Side-chain replacements in a minibinder against MT1527

Our target is the uncharacterized protein MT1527 from Mycobacterium tuberculosis.

Target sequence: MTESKAPAVVHPPSMLRGDIDDPKLAAALRTLELTVKQKLDGVLHGDHLGLIPGPGSEPGESRLYQPGDDVRRMDWAVTARTTHPHVRQMIADRELETWLVVDMSASLDFGTACCEKRDLAVAAAAAITFLNSGGGNRLGALIANGAAMTRVPARTGRQHQHTMLRTIATMPQAPAGVRGDLAVAIDALRRPERRRGMAVIISDFLGPINWMRPLRAIAARHEVLAIEVLDPRDVELPDVGDVVLQDAESGVVREFSIDPALRDDFARAAAAHRADVARTIRGCGAPLLSLRTDRDWLADIVRFVASRRRGALAGHQ

Starting binder sequence: MKKVKSYPLYLPFMSDGKILFLFLTWKEEIDDDDDKKKRKVEITINPDTTEEEVSLFEAYLEDR

Modelled complex:
């Protein structure tokens, strides 16, 4: 008997907001590391990037192959000409940085399905982190909740990867009513003087689209990937009948019904907003990976990578 | 058993061909054994939500 049927949908572990040194958080992140490496390693035989630029995304000079070199970096043209294996020597190994801009604002502080949106955001950050685990790739993060912003300086190494992910997972919850400001978080990335690398924006992208100009600005100097994280409640209202709307400032109380027409209006407005977000991101030259708290996030990543490979081949022609 | 969930939510709505948002606190009670996911819902507009946002949403409700 070989492998059983495909396993049940894998969901991110719950990321506690507790102490950064909590053993339960460390255990959850170790489980996530194993899951990402096991599930995604088998998909990405050339995996430093169908998805993410690997160390040395810019072609450099080639050198002779040495035992231990990553065969995915084989320089086929030089190898064919010389009849000796060569690997591309990437200049950017010392200059390439991947920055995660992680929205941990209040709108990510819930989930109505298999996990909270912030659990999924940490899982997405982990996937990016562990897919970049080879070579000397440096990883940094900007984490914003609308009231504060935490910067994790770019470093290499597995211990740094785990420290960074714990810092993301333990970002304090924003005070009630405080909105995220994704535009400010993206703009903060512009201040580093490094010129080559990748920026990964992880957010639900809800609310007004005021981040287009900062996004366009960083896209001029970075390969940008956007990852949206949504819950079913962001795209459809439940059938709950009458609700009370209370305005604490004015004291006004209003009653209205969540009837089928309102539910359709909400779904239509939410879909239109998602289309606007996608158009804005793609207009900056960035791909958009869409994740949901009610879907298999690893399967979605696999599909995203596969579609990028096909699109790259077609677009090149 | 009743479960109470309270969370912030962006509520999108269309006004004059534009997509606007009301940022609110959604509070609901959910009975674990009920095959419907509704019981009682209260929506609270936080003090930080602007009067313009509230007025636009109220106008939207009236125009429906």
């Amino acid at each position: 008997m070989t492998e059983s049927k495909a396993p049940a949908v894998v969901h991110p572990p719950s990321m506690l907001r507790g102490d950064i040194d909590d053993p339960k958080l460390a255990a959850a992140l170790r489980t996530l590391e194993l899951t990402v490496k096991q599930k995604l390693d088998g998909v990405l035989h050339g995996d430093h990037l169908g998805l993410i630029p690997g160390p040395g995304s810019e072609p450099g000079e080639s050198r002779l192959y040495q035992p231990g070199d990553d065969v995915r970096r084989m320089d086929w043209a030089v190898t064919a000409r010389t009849t000796h294996p060569h690997v591309r020597q990437m200049i950017a190994d010392r200059e390439l940085e991947t920055w995660l801009v992680v929205d941990m604002s209040a709108s990510l502080d819930f989930g109505t399905a298999c996990c909270e949106k912030r659990d999924l955001a940490v899982a997405a950050a982990a996937a990016i982190t562990f897919l970049n685990s080879g070579g000397g790739n440096r990883l940094g993060a900007l984490i914003a909740n609308g009231a504060a912003m935490t910067r994790v300086p770019a470093r290499t190494g597995r211990q740094h990867q785990h420290t960074m992910l714990r810092t993301i997972a333990t970002m304090p919850q924003a005070p009630a009513g405080v909105r995220g400001d994704l535009a400010v978080a993206i703009d903060a990335l512009r201040r580093p003087e490094r010129r080559r690398g990748m920026a990964v924006i992880i957010s639900d992208f809800l609310g007004p689209i005021n981040w287009m100009r900062p996004l366009r600005a960083i896209a001029a100097r970075h390969e940008v990937l956007a990852i949206e994280v949504l819950d079913p409640r962001d795209v459809e209202l439940p059938d709950v009948g009458d609700v009370v709307l209370q305005d604490a400032e004015s004291g006004v109380v209003r009653e209205f019904s969540i009837d089928p027409a309102l539910r359709d209006d909400f779904a239509r407005a939410a879909a239109a907003h998602r289309a606007d977000v996608a158009r804005t991101i793609r207009g900056c030259g960035a791909p958009l990976l869409s994740l949901r708290t009610d879907r298999d996030w690893l399967a979605d990543i696999v599909r995203f990578v596969a579609s990028r490979r096909r699109g790259a081949l077609a677009g090149h022609q | 058993m009743k479960k109470v969930k309270s969370y912030p939510l962006y509520l999108p709505f269309m006004s004059d061909g534009k997509i606007l948002f009301l940022f609110l606190t959604w509070k609901e009670e959910i009975d674990d054994d009920d095959d419907k996911k509704k019981r009682k819902v209260e929506i609270t507009i936080n003090p930080d939500t602007t009067e313009e946002e509230v007025s636009l949403f109220e106008a939207y409700l009236e125009d429906r």

Nothing here is measured in a lab: every structure and every effect is a computed prediction.

Variant 1. We check I43D in silico, and it looks like a major downgrade. The binder's I43 sits in its third strand, where its backbone hydrogen-bonds to target V244 and Q246 and its side chain rests against V243, L245 and F256. With aspartate there, the binder has no reliable predicted placement. The likely reason is the cost of burying a charge among hydrophobic groups, just where the strands of the two proteins pair. The starting sequence remains our working design.

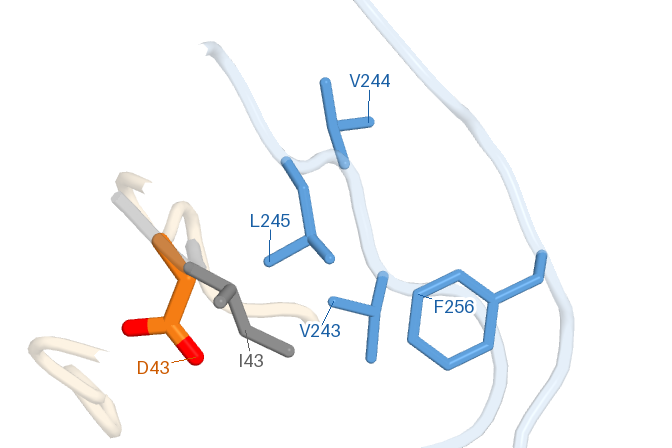
Binder replacement I43D, with the old side chain in gray, the new one in orange, and target V243, V244, L245 and F256 in blue. In every panel, a dashed line is a polar contact in that particular model; the description keeps to bonds found in a majority of the models.

Variant 2. A quick pass on F21L with N46L: the pair seems to hurt predicted binding badly. In the working design, F21 in the second strand lies against target G207 and H273, and the loop residue N46 touches target G177. One replacement removes an aromatic ring and the other a polar amide. The resulting complex is too uncertain to show new contacts or which change matters, so we keep neither.

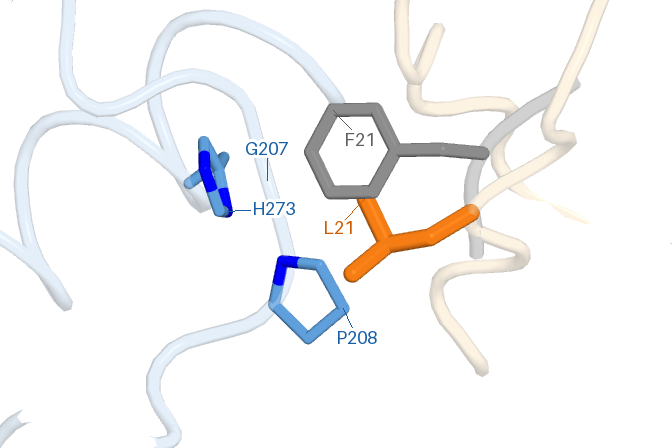
Binder replacement F21L beside target G207, P208 and H273.

Variant 3. Introducing Y7K and L11I into the binder's first strand sharply decreases its predicted affinity. Binder Y7 had covered target F110, T112 and R233, hydrogen-bonding to the arginine, while L11 met target L237 and F266. Now no dependable binding arrangement emerges. Lysine might be repelled by R233, and the beta-branched isoleucine might fit poorly, but we cannot separate the two. The working design stands.

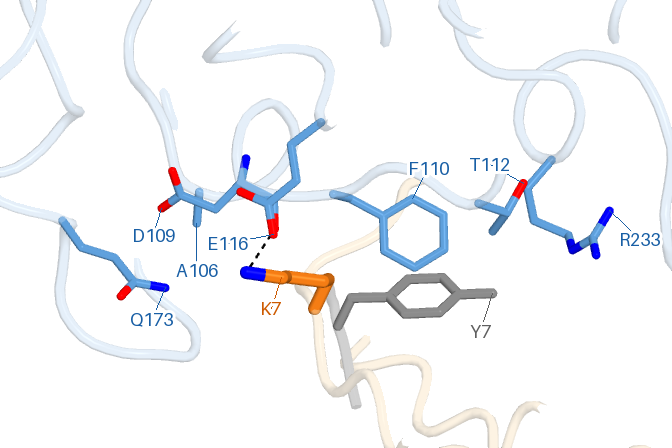
Binder replacement Y7K among target residues including F110, T112 and R233.

Variant 4. Versus the working design, the variant with D48S and T49N is predicted to be the stronger binder. Both old loop residues only graze the target, D48 at G177 and R179, and T49 at R179. The new S48 hydrogen-bonds to the backbone of target G177 and leans on R179, while N49 hydrogen-bonds to R179. Elsewhere, binder F57 eases off target L245, and binder E58 approaches the similarly charged target D247. The new hydrogen bonds plausibly outweigh those costs, though the credit belongs to the pair. We carry both replacements forward.

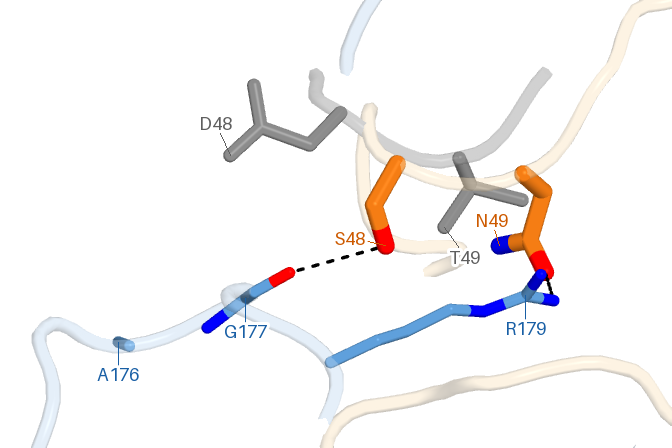
Binder replacements D48S and T49N with target A176, G177 and R179.

Variant 5. Checked in silico, L9D with R64Q looks like a large step down. In the first strand, binder L9 contacts target F110 and R233, whereas aspartate puts a negative charge near target D234. At the binder's C terminus, R64 forms salt bridges with target D259 and D265 and touches L262, whereas glutamine only brushes L262 and D265. Added repulsion, lost attraction or both could explain the drop. Both replacements are left behind.

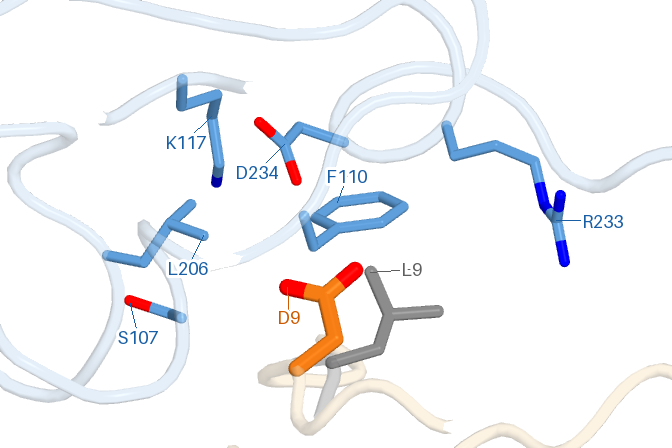
Binder replacement L9D among target residues including F110, R233 and D234.

Variant 6. A quick look at E62D: it seems neutral for predicted binding. This residue in the binder's helix makes a salt bridge with target R254, and the shorter aspartate still makes it. Neighbouring binder L61 also picks up a contact with R254. Apparently either acid can reach this flexible arginine. With nothing gained, we keep E62.

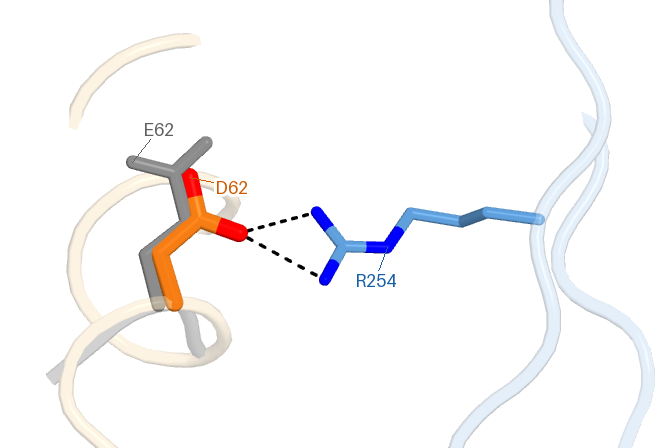
Binder replacement E62D with target R254.

Variant 7. Introducing Y7M leaves the binder's predicted affinity about the same. In the working design, this first-strand tyrosine touches target F110 and R233 and hydrogen-bonds to the latter. Methionine gives up R233 and lies against F110 and T112. That suggests the hydrogen bond is dispensable when a nonpolar side chain still covers F110. Y7 stays.

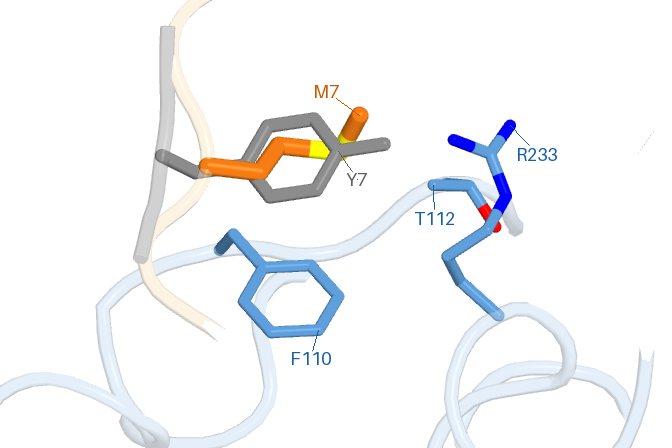
Binder replacement Y7M with target F110, T112 and R233.

Variant 8. Against the working design, the Y10L variant is predicted to bind about equally well. Y10, also in the binder's first strand, rests on target S107, L206 and G207. Leucine holds on to S107 and L206, while binder F21 gains a contact with target L206 and binder F23 with target A106. These small adjustments may make up for the missing ring. We retain Y10.

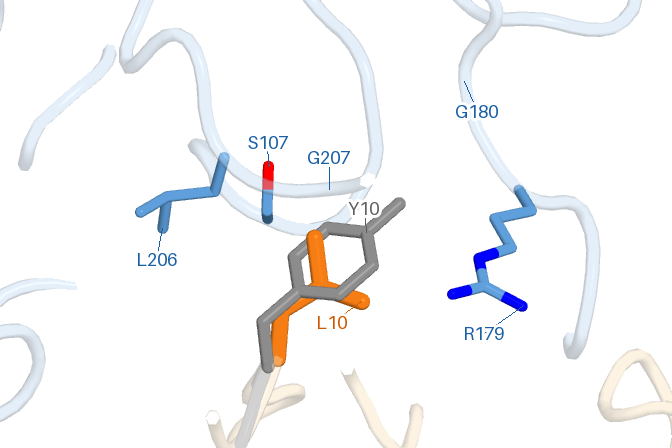
Binder replacement Y10L among target residues including S107, L206 and G207.

Variant 9. We check Y10F with F57P in silico, and it looks like a severe downgrade. Beforehand, binder Y10 meets target S107, L206 and G207, while F57 in the binder's helix only skims target L245. Afterwards, the binder cannot be placed with confidence. Since position 10 tolerates leucine, suspicion falls on proline, which lacks the backbone amide hydrogen that a helix uses. That remains an inference, because neither replacement is tested alone. We adopt neither.

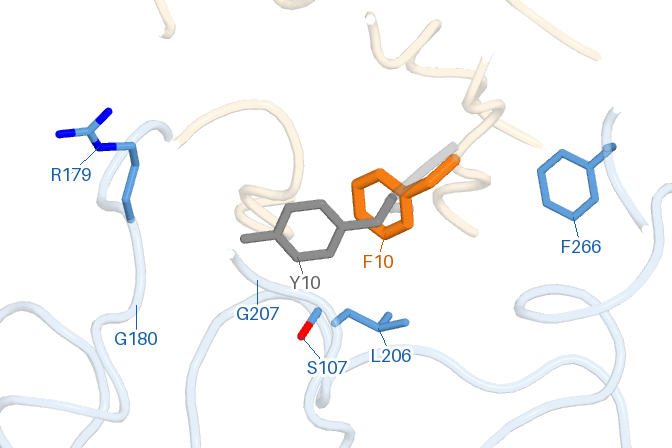
Binder replacement Y10F among target residues including S107, L206 and G207.

Variant 10. A quick pass on L11F: it seems to help predicted binding. This position in the binder's first strand touches target L237 and F266 both before and after, so new partners do not account for the gain. The larger ring may fill that hydrophobic patch more fully, or interact favorably with the ring of F266. F11 joins the working design.

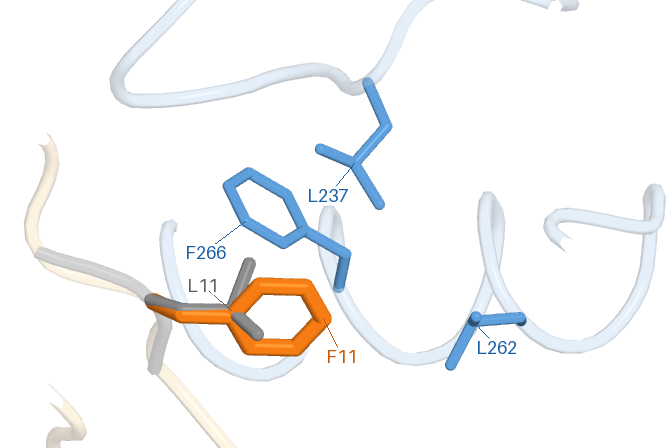
Binder replacement L11F with target L237, L262 and F266.

Variant 11. Putting P12A into the binder leaves its computed affinity essentially unchanged. This first-strand proline touches target F266, A269 and A270, while alanine reaches only A269. Next door, binder F11 gains a contact with target L262, which may offset the loss. Proline seems not to be essential here, but we keep it.

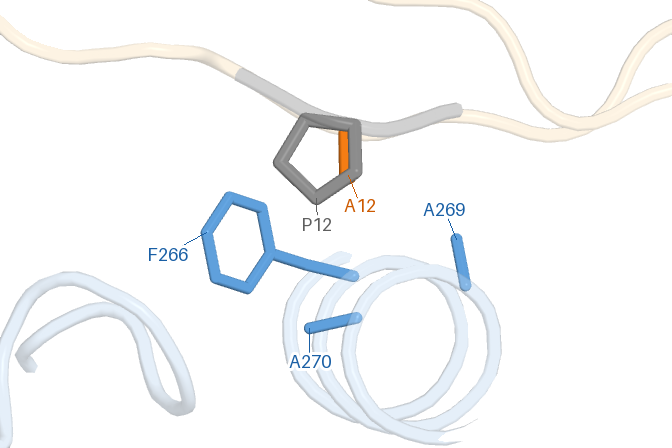
Binder replacement P12A with target F266, A269 and A270.

Variant 12. Compared with the working design, N46L alone is expected to give an equally good binder. Asparagine and leucine both rest against target G177 from this binder loop, so the contact apparently does not need an amide. The hydrogen bond from binder Y7 to target R233 also disappears without evident cost. N46 stays.

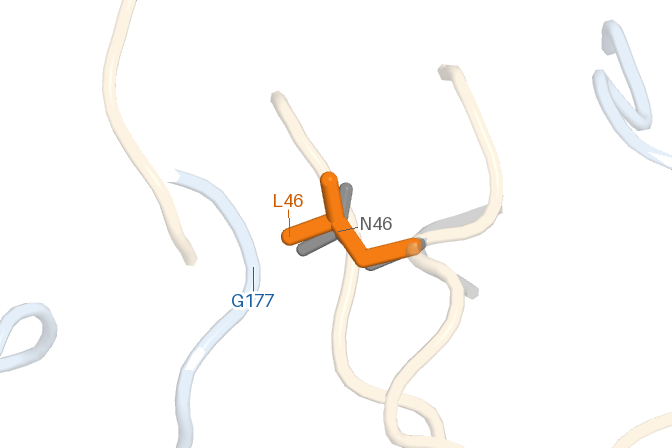
Binder replacement N46L with target G177.

Variant 13. Checked in silico, F21L with E58L looks like a wash. In the binder's second strand, L21 keeps the contact with target H273 but loses G207. In the helix, L58 removes a negative charge near target D247 and makes a backbone hydrogen bond to target R254. A loss and a gain may cancel, or both may be small. Notice that both replacements from variant 2 are now tolerated in other settings. The earlier drop may reflect their combination or the earlier working design, and the contacts do not settle it. We carry nothing forward.

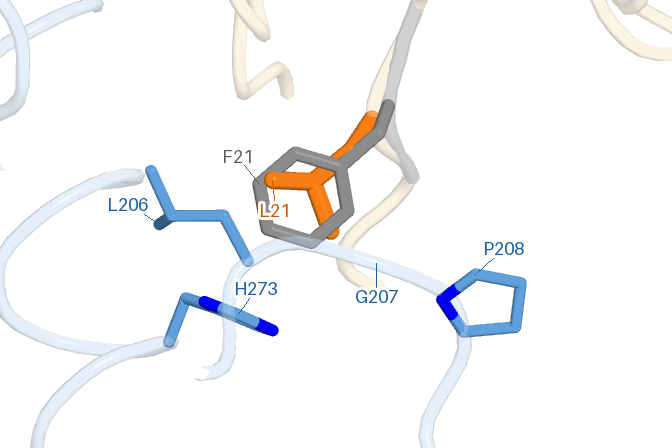
Binder replacement F21L with target L206, G207, P208 and H273.

Variant 14. A quick look at L61Q with E62L: together they seem to hurt predicted binding greatly. In the binder's helix, L61 lies against target F256 and E62 pairs with target R254. Neither new residue holds a stable contact with the target, and the binder shifts position. Making a hydrophobic residue polar and a charged one hydrophobic plausibly releases this end of the helix, though we cannot apportion the effect. Both replacements are dropped.

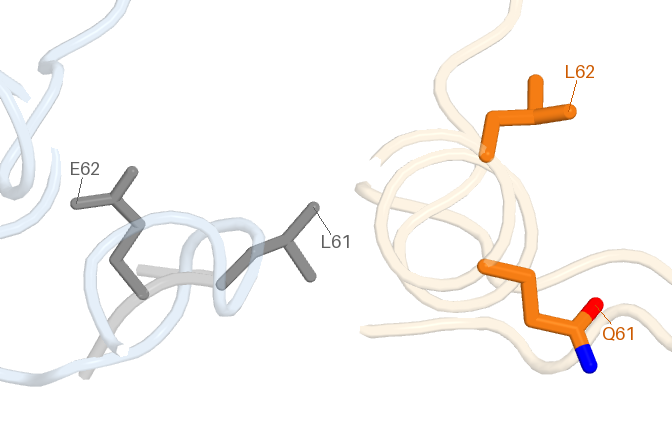
Binder replacements L61Q and E62L, with the old binder laid onto the new pose and no target residue near enough to draw.

The best design overall is variant 10, which carries L11F, D48S and T49N. It is predicted to bind far better than the starting design, and its interface is modelled with confidence.

Final binder sequence: MKKVKSYPLYFPFMSDGKILFLFLTWKEEIDDDDDKKKRKVEITINPSNTEEEVSLFEAYLEDR

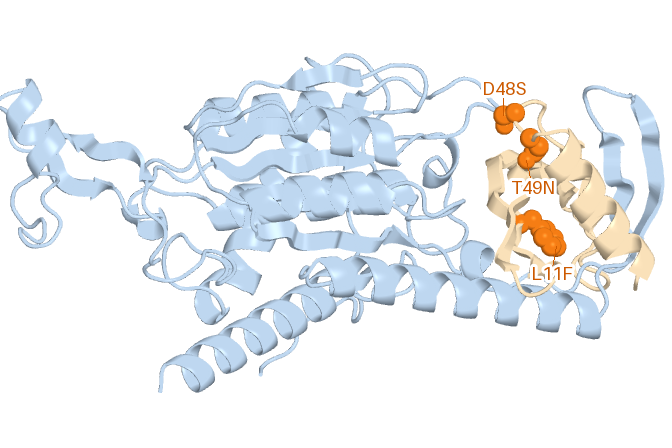
The whole final complex, with the target in pale blue, the binder in pale orange, and the side chains from L11F, D48S and T49N as orange spheres.

So what does this target want? The predictions favor a binder strand paired with the backbone of target V244 and Q246, with a hydrophobic side chain at binder position 43 against target L245 and F256. They prefer phenylalanine to leucine at binder position 11, facing target L237 and F266. They also favor the neutral, polar binder pair S48 and N49 near target G177 and R179, although of their hydrogen bonds only the serine's persists in the final model.

Around these, the predictions support keeping binder L9 and L61 hydrophobic, an acid at position 62 for target R254, and arginine at 64 for target D259 and D265, though that evidence comes from paired replacements. Binder positions 7, 10, 12 and 46 are more forgiving, each accepting a different nonpolar side chain. The clearest thing to avoid is aspartate at 43. The predictions also disfavor combinations that put like charges together at binder positions 7 or 9, strip the contacts from the end of the helix, or place a proline within it.